The binder covers a largely hydrophobic surface on a bacterial DUF302 domain-containing protein, made of two helical segments, nearby strands and loops, and the N-terminus, with charged side chains among the nonpolar ones. All structures here are computed models, and the effects on binding are estimates that no experiment has tested.

Target sequence: MKRFEITVKSEKSFDQAVSAIEEKAAEKGFRVLHTHDVAKTLTEKGFAREPLKIVEICNAKYASQVLEKDVRIALMLPCPISIYEQKGETFISTMLPTAIVDFFPEAGIETLASDVERIVLDIINLAK

Starting design, a 63-residue minibinder: GFNALEKYPDPESWFEFRMQFMAIFLDLVRERGYELEEMTSKQVSKFFSENIEAVEAETEAQQ

Computed backbone of the complex, before any changes:
């Protein structure tokens, strides 16, 4: 499989990067459905780790269009953007939307996935 | 068919279902001697389509 994820370093603090992703997603027409505090959940279960949040974003029109092709694409939705801290540095990571095509090659979603990917990468680049 | 969305309609339960689904799928990939990053697009498509229903069923059994 070709590269299916991208990771970039942020110049912001962890909390500032999370807020920036949420803000830029909204500006680009993606609703933030949830932000999961994964490090908090794991720490409460006895598995300590450095900060990690997953911001789930969705645009209902794009989601509707891909789900019309194959409802099983829902397994890849909503789009997750991970923000994590590692040794004092903040990183932003996501699965590339065009990677979904490899899982559903007959769904005919190449153009839709490419359009979503361009917007998600814009969100990340503006927020980092 | 695929009806997990009807069973897990809220965002938190859907997130947990997907995380568990992907963990089971990746374990199956590793059991066959692969890492996802090493597979070709054709291998990913074939493996996923052949196993999606079984992985869905296993994920539901573990809920």

The binder meets the target through its N-terminal loop, two helices and the loop between them. Each candidate is made from the running best, initially the starting design, and ranked against it. Replacements are always in the binder.

The first candidate carries F2S in the N-terminal loop, where Phe2 rests against the target's Val71, Arg72 and Leu75. The predicted effect is strongly negative, and no reliable bound arrangement emerges. Serine is probably too small and polar to cover this helical patch.

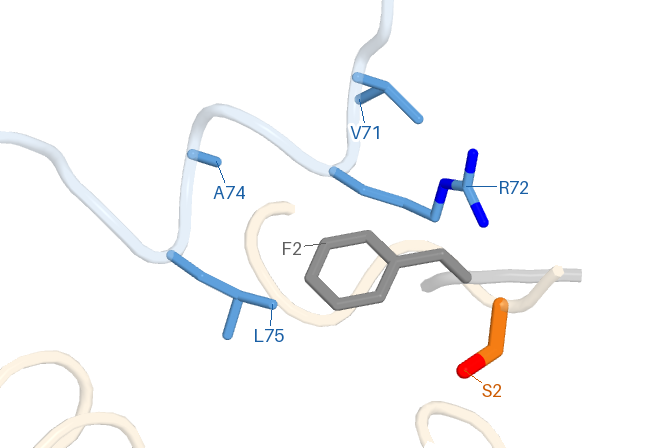
F2S overlaid on the earlier pose, with the old side chain gray, the new one orange, and target residues Val71, Arg72, Ala74 and Leu75 blue. The close-ups each come from a single predicted structure, whose polar contacts are dashed; the discussion ignores those that don't recur across predictions.

V44I enlarges a helix 2 side chain that touches the target's Met1, Asp102 and Phe103. It is predicted to be tolerated, with no clear gain, and is not kept. Isoleucine meets the same residues, so its extra methyl group seems to add little.

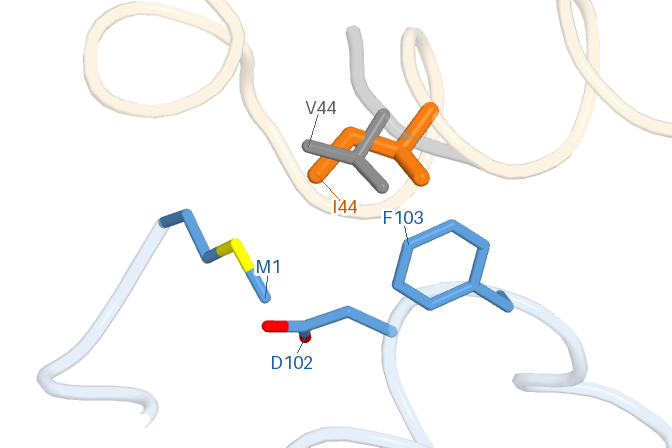
V44I beside target Met1, Asp102 and Phe103.

F2I and W14Q together replace Phe2 and Trp14, a helix 1 residue that lies on the target's Ala74 and Leu75 and hydrogen-bonds to its Leu77 backbone. This candidate ranks far worse and cannot be placed with confidence. Losing aromatic cover around target Leu75 is a plausible cause, though neither replacement can be singled out.

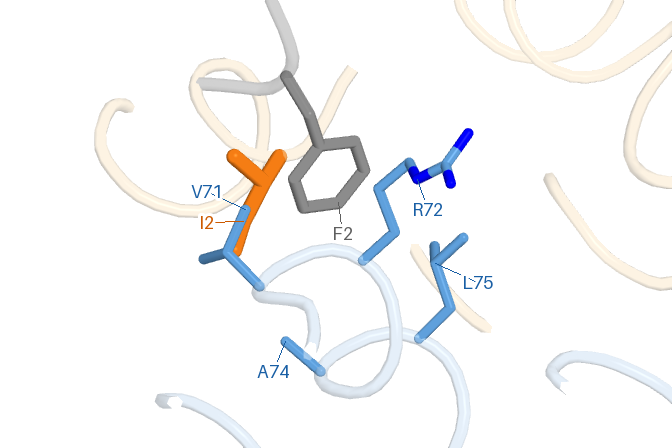
F2I overlaid on the earlier pose, with target Val71, Arg72, Ala74 and Leu75.

The next pair is L36P and F48H. Leu36, in the connecting loop, contacts the target's Met1 and Phe103, while Phe48 in helix 2 contacts its Met76, Phe103 and Phe104. The pair is predicted to be very damaging, leaving the binding mode uncertain. Proline may distort the loop, histidine may be too polar for its neighbours, or both.

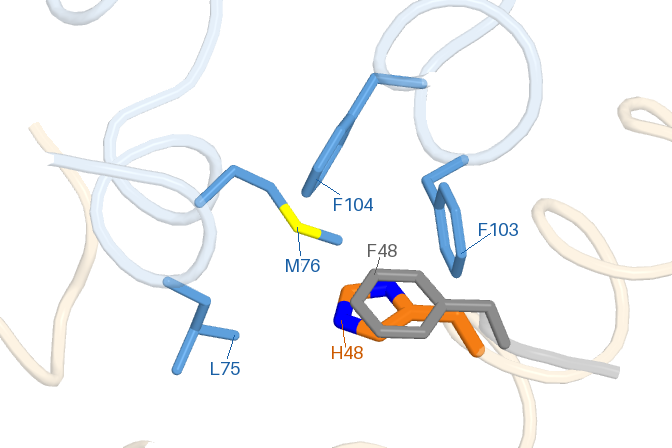
F48H overlaid on the earlier pose, with target Leu75, Met76, Phe103 and Phe104.

Further along helix 2, I52F replaces an isoleucine lying against the target's Arg72 and Leu75. The modelled interface improves, and this becomes the running best. Phe52 keeps both partners, and the binder's Phe17 now reaches target Leu75, although Phe48 loses target Met76. The larger ring probably fills the space around Leu75 more completely.

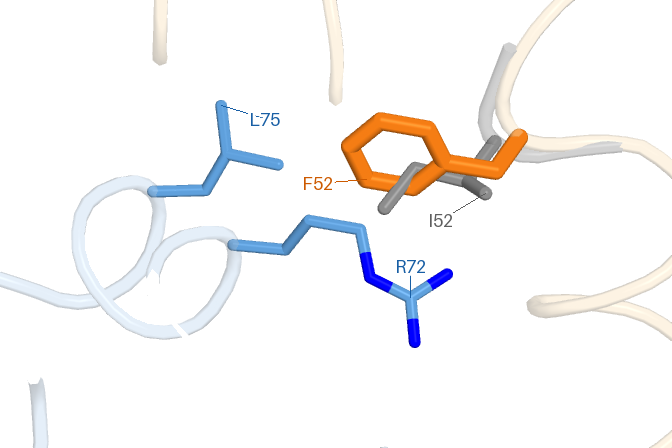
I52F beside target Arg72 and Leu75.

F17I and F52R then alter both Phe17 in helix 1 and the new Phe52, which share the target's Leu75. Binding is predicted to weaken sharply, with no dependable complex. Arginine would put a positive charge near target Arg72, and isoleucine may fall short of Leu75, but their effects cannot be separated.

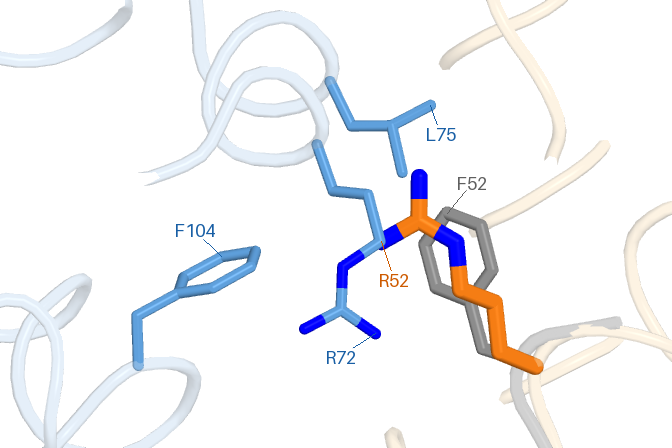
F52R overlaid on the earlier pose, with target Arg72, Leu75 and Phe104.

F2Y adds a hydroxyl to the ring on the target's Val71 patch, and comes with E12R, which replaces a helix 1 glutamate hydrogen-bonded to target His34 and His36. The candidate ranks much worse, and its placement is unreliable. The hydroxyl may be hard to bury, or arginine may be a poor partner for the histidines.

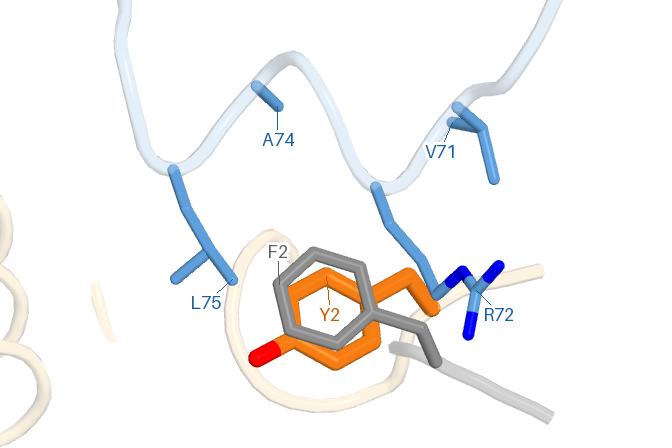
F2Y beside target Val71, Arg72, Ala74 and Leu75.

V44I returns alongside E38D. In the running best, Val44 touches the target's Asp102 and Phe103, while the loop residue Glu38 has no lasting partner. The combination is predicted to be advantageous, and both replacements are carried forward. Ile44 adds contact with target Met1, which Asp38 also grazes. V44I alone was neutral in the starting design, so the gain could come from Asp38, the pairing or the changed background.

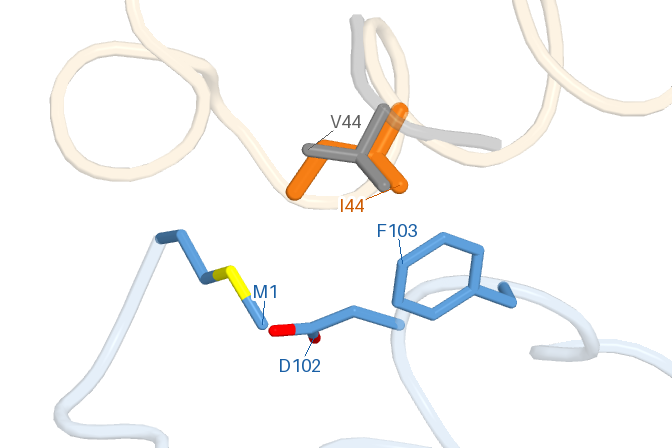
V44I with target Met1, Asp102 and Phe103.

L36A trims the loop leucine that sits against the target's Met1 and Phe103. The modelled interface deteriorates greatly. Ala36 makes no persistent contact, and other binder residues lose target interactions too: Phe25 with Phe103, Arg18 its packing against Leu77, and Glu37 a backbone hydrogen bond with Met1. The leucine appears to anchor the loop and help seat the rest of the binder.

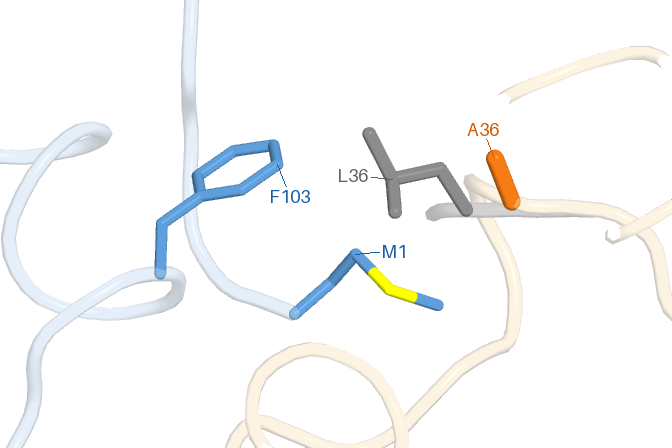
L36A beside target Met1 and Phe103.

F52I exchanges the ring on the target's Arg72 and Leu75 for the original isoleucine. The predicted effect is negative and large. Ile52 touches the same residues, but the binder's Phe17, Met22 and Leu36 lose target Leu75, Phe103 and Met1, respectively. New packing of Glu12 on target His34 and Phe48 on target Met76 evidently does not compensate, suggesting that the ring supports packing beyond its own site.

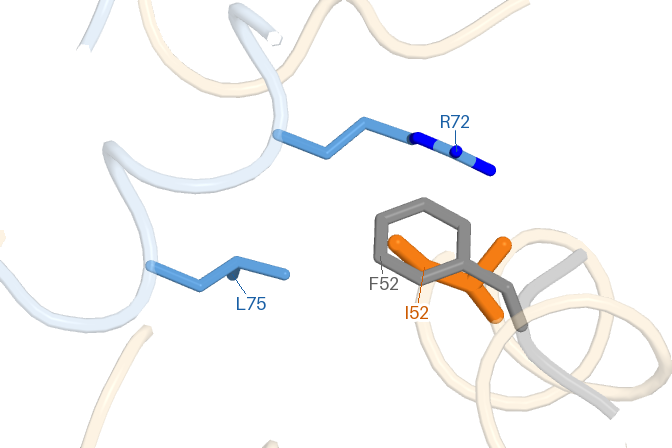
F52I beside target Arg72 and Leu75.

With L36V, a shorter branched side chain takes the leucine's place by the target's Met1 and Phe103. It ranks worse, though the drop is smaller than with alanine. Val36 only brushes Met1 and misses Phe103, which implies that reach matters as well as hydrophobicity.

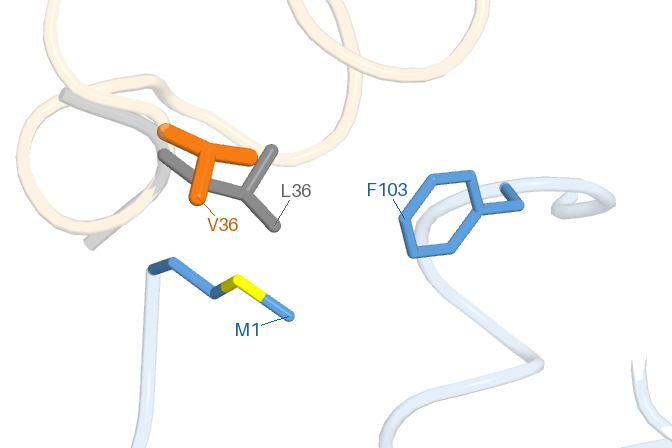
L36V beside target Met1 and Phe103.

F48K replaces the helix 2 ring that nestles against the target's Phe103 and Phe104. It is predicted to be severely damaging, and no convincing bound position remains. A flexible, charged side chain is probably a poor fit for this aromatic cluster.

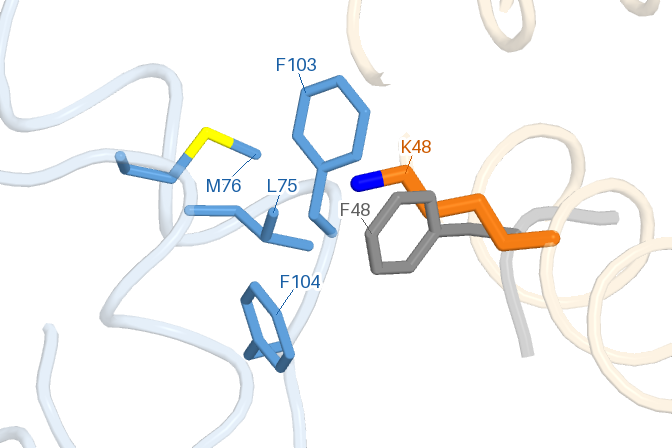
F48K overlaid on the earlier pose, with target Leu75, Met76, Phe103 and Phe104.

S49D changes a helix 2 serine that only skims the target's Arg72. The replacement is predicted to strengthen binding and joins the running best. Asp49 forms a salt bridge with Arg72, the likely source of the gain. The connecting loop also shifts: Leu36 trades target Met1 for Phe4, and Glu37 packs against Met1. Backbone hydrogen bonds from Glu37 and Met39 to target Met1 give way to a backbone pairing of Glu37 with target Lys2.

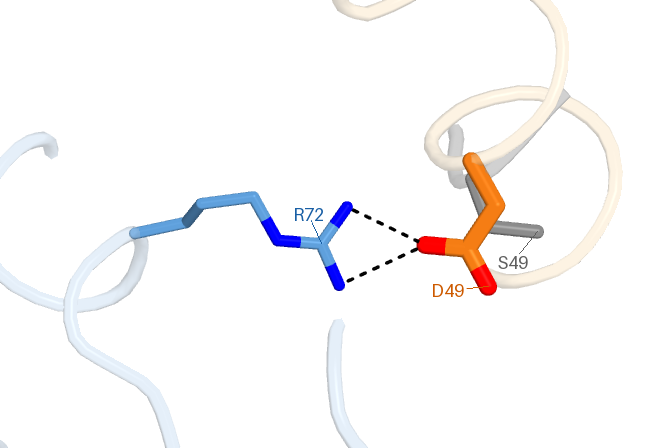
S49D beside target Arg72.

R18F is combined with E37I. Arg18, in helix 1, forms a salt bridge with the target's Glu56, lies along its Leu75 and Leu77, and hydrogen-bonds to the Leu77 backbone. Glu37 engages target Met1, Lys2 and Phe4. The candidate ranks far worse, with no trustworthy model of the complex. Phenylalanine cannot make arginine's polar interactions, which may explain the result, but E37I could also contribute.

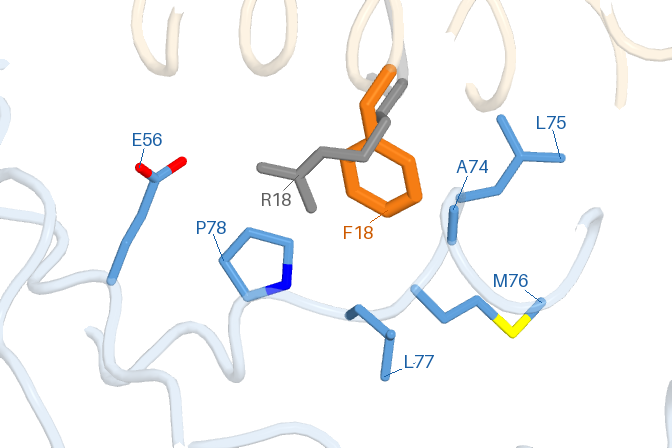
R18F beside target Glu56, Ala74, Leu75, Met76, Leu77 and Pro78.

F52D puts an acid where the ring covers the target's Arg72 and Leu75. Binding is predicted to weaken greatly. Asp52 does form a salt bridge with Arg72, but it leaves Leu75. The binder's Phe48 picks up both residues, while the connecting loop loses contacts with the target's N-terminus. A charge pair apparently cannot stand in for aromatic packing here.

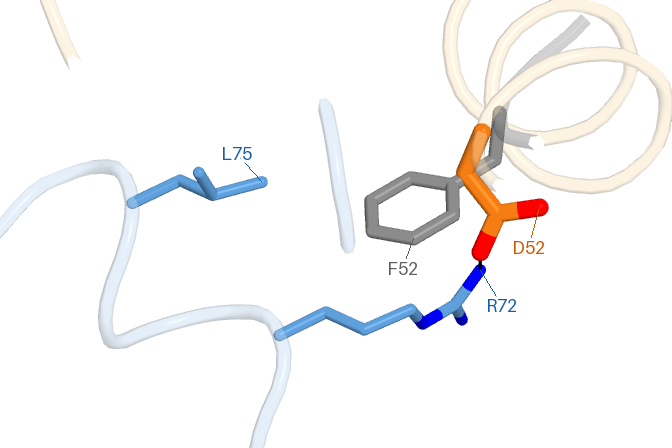
F52D beside target Arg72 and Leu75.

D49L swaps the aspartate paired with the target's Arg72 for a nonpolar residue. The modelled interface deteriorates substantially. Leu49 leans on target Phe104 instead, and the connecting loop loses contacts with target Met1, Lys2 and Phe103. The binder's Arg18 and Ser45 gain hydrogen bonds to the target backbone, but these seem not to offset the missing salt bridge and looser loop.

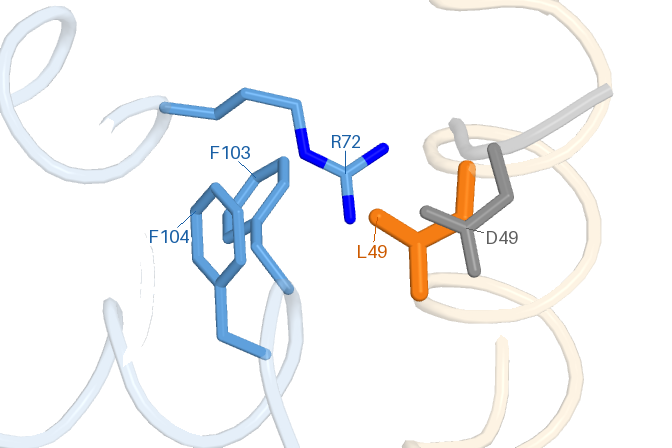
D49L beside target Arg72, Phe103 and Phe104.

L36I moves the branch point of the loop side chain, which now contacts the target's Phe4 and Phe103. The predicted effect is neutral, so the running best keeps leucine. Ile36 holds both contacts, consistent with a need for a hydrophobic residue of about this size.

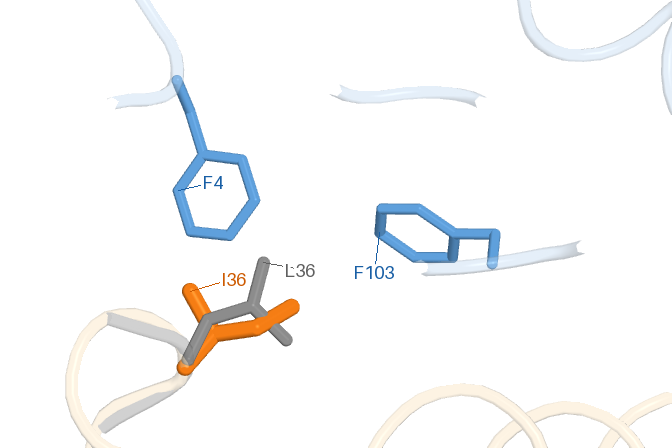
L36I beside target Phe4 and Phe103.

The best design overall carries E38D, V44I, S49D and I52F. It ranks far better than the start, and its interface is predicted with confidence.

Final sequence: GFNALEKYPDPESWFEFRMQFMAIFLDLVRERGYELEDMTSKQISKFFDENFEAVEAETEAQQ

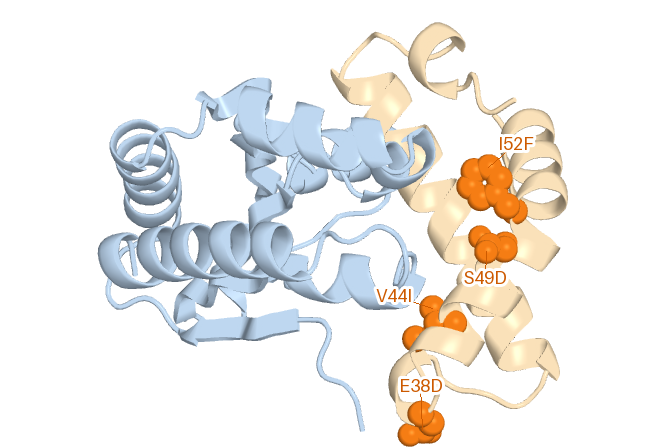
The final complex, with the target pale blue, the binder pale orange and the side chains that differ from the start as orange spheres.

The predictions favour a binder that surrounds the target's Leu75 with aromatic rings. Phe52 and Phe2 have the clearest support, while Trp14 and Phe17 were changed only in pairs. Around the target's Phe103, they favour phenylalanine at binder position 48, leucine or isoleucine at 36, and isoleucine or valine at 44. Target Arg72 is best served by an aspartate at binder position 49 together with the ring at 52. The binder's Arg18 and Glu12, facing target Glu56 and the histidines, also look worth keeping, again on paired evidence only. The choices predicted to be harmful are serine at 2, shorter side chains at 36, lysine at 48, leucine at 49, and giving up the ring at 52, even in exchange for a salt bridge.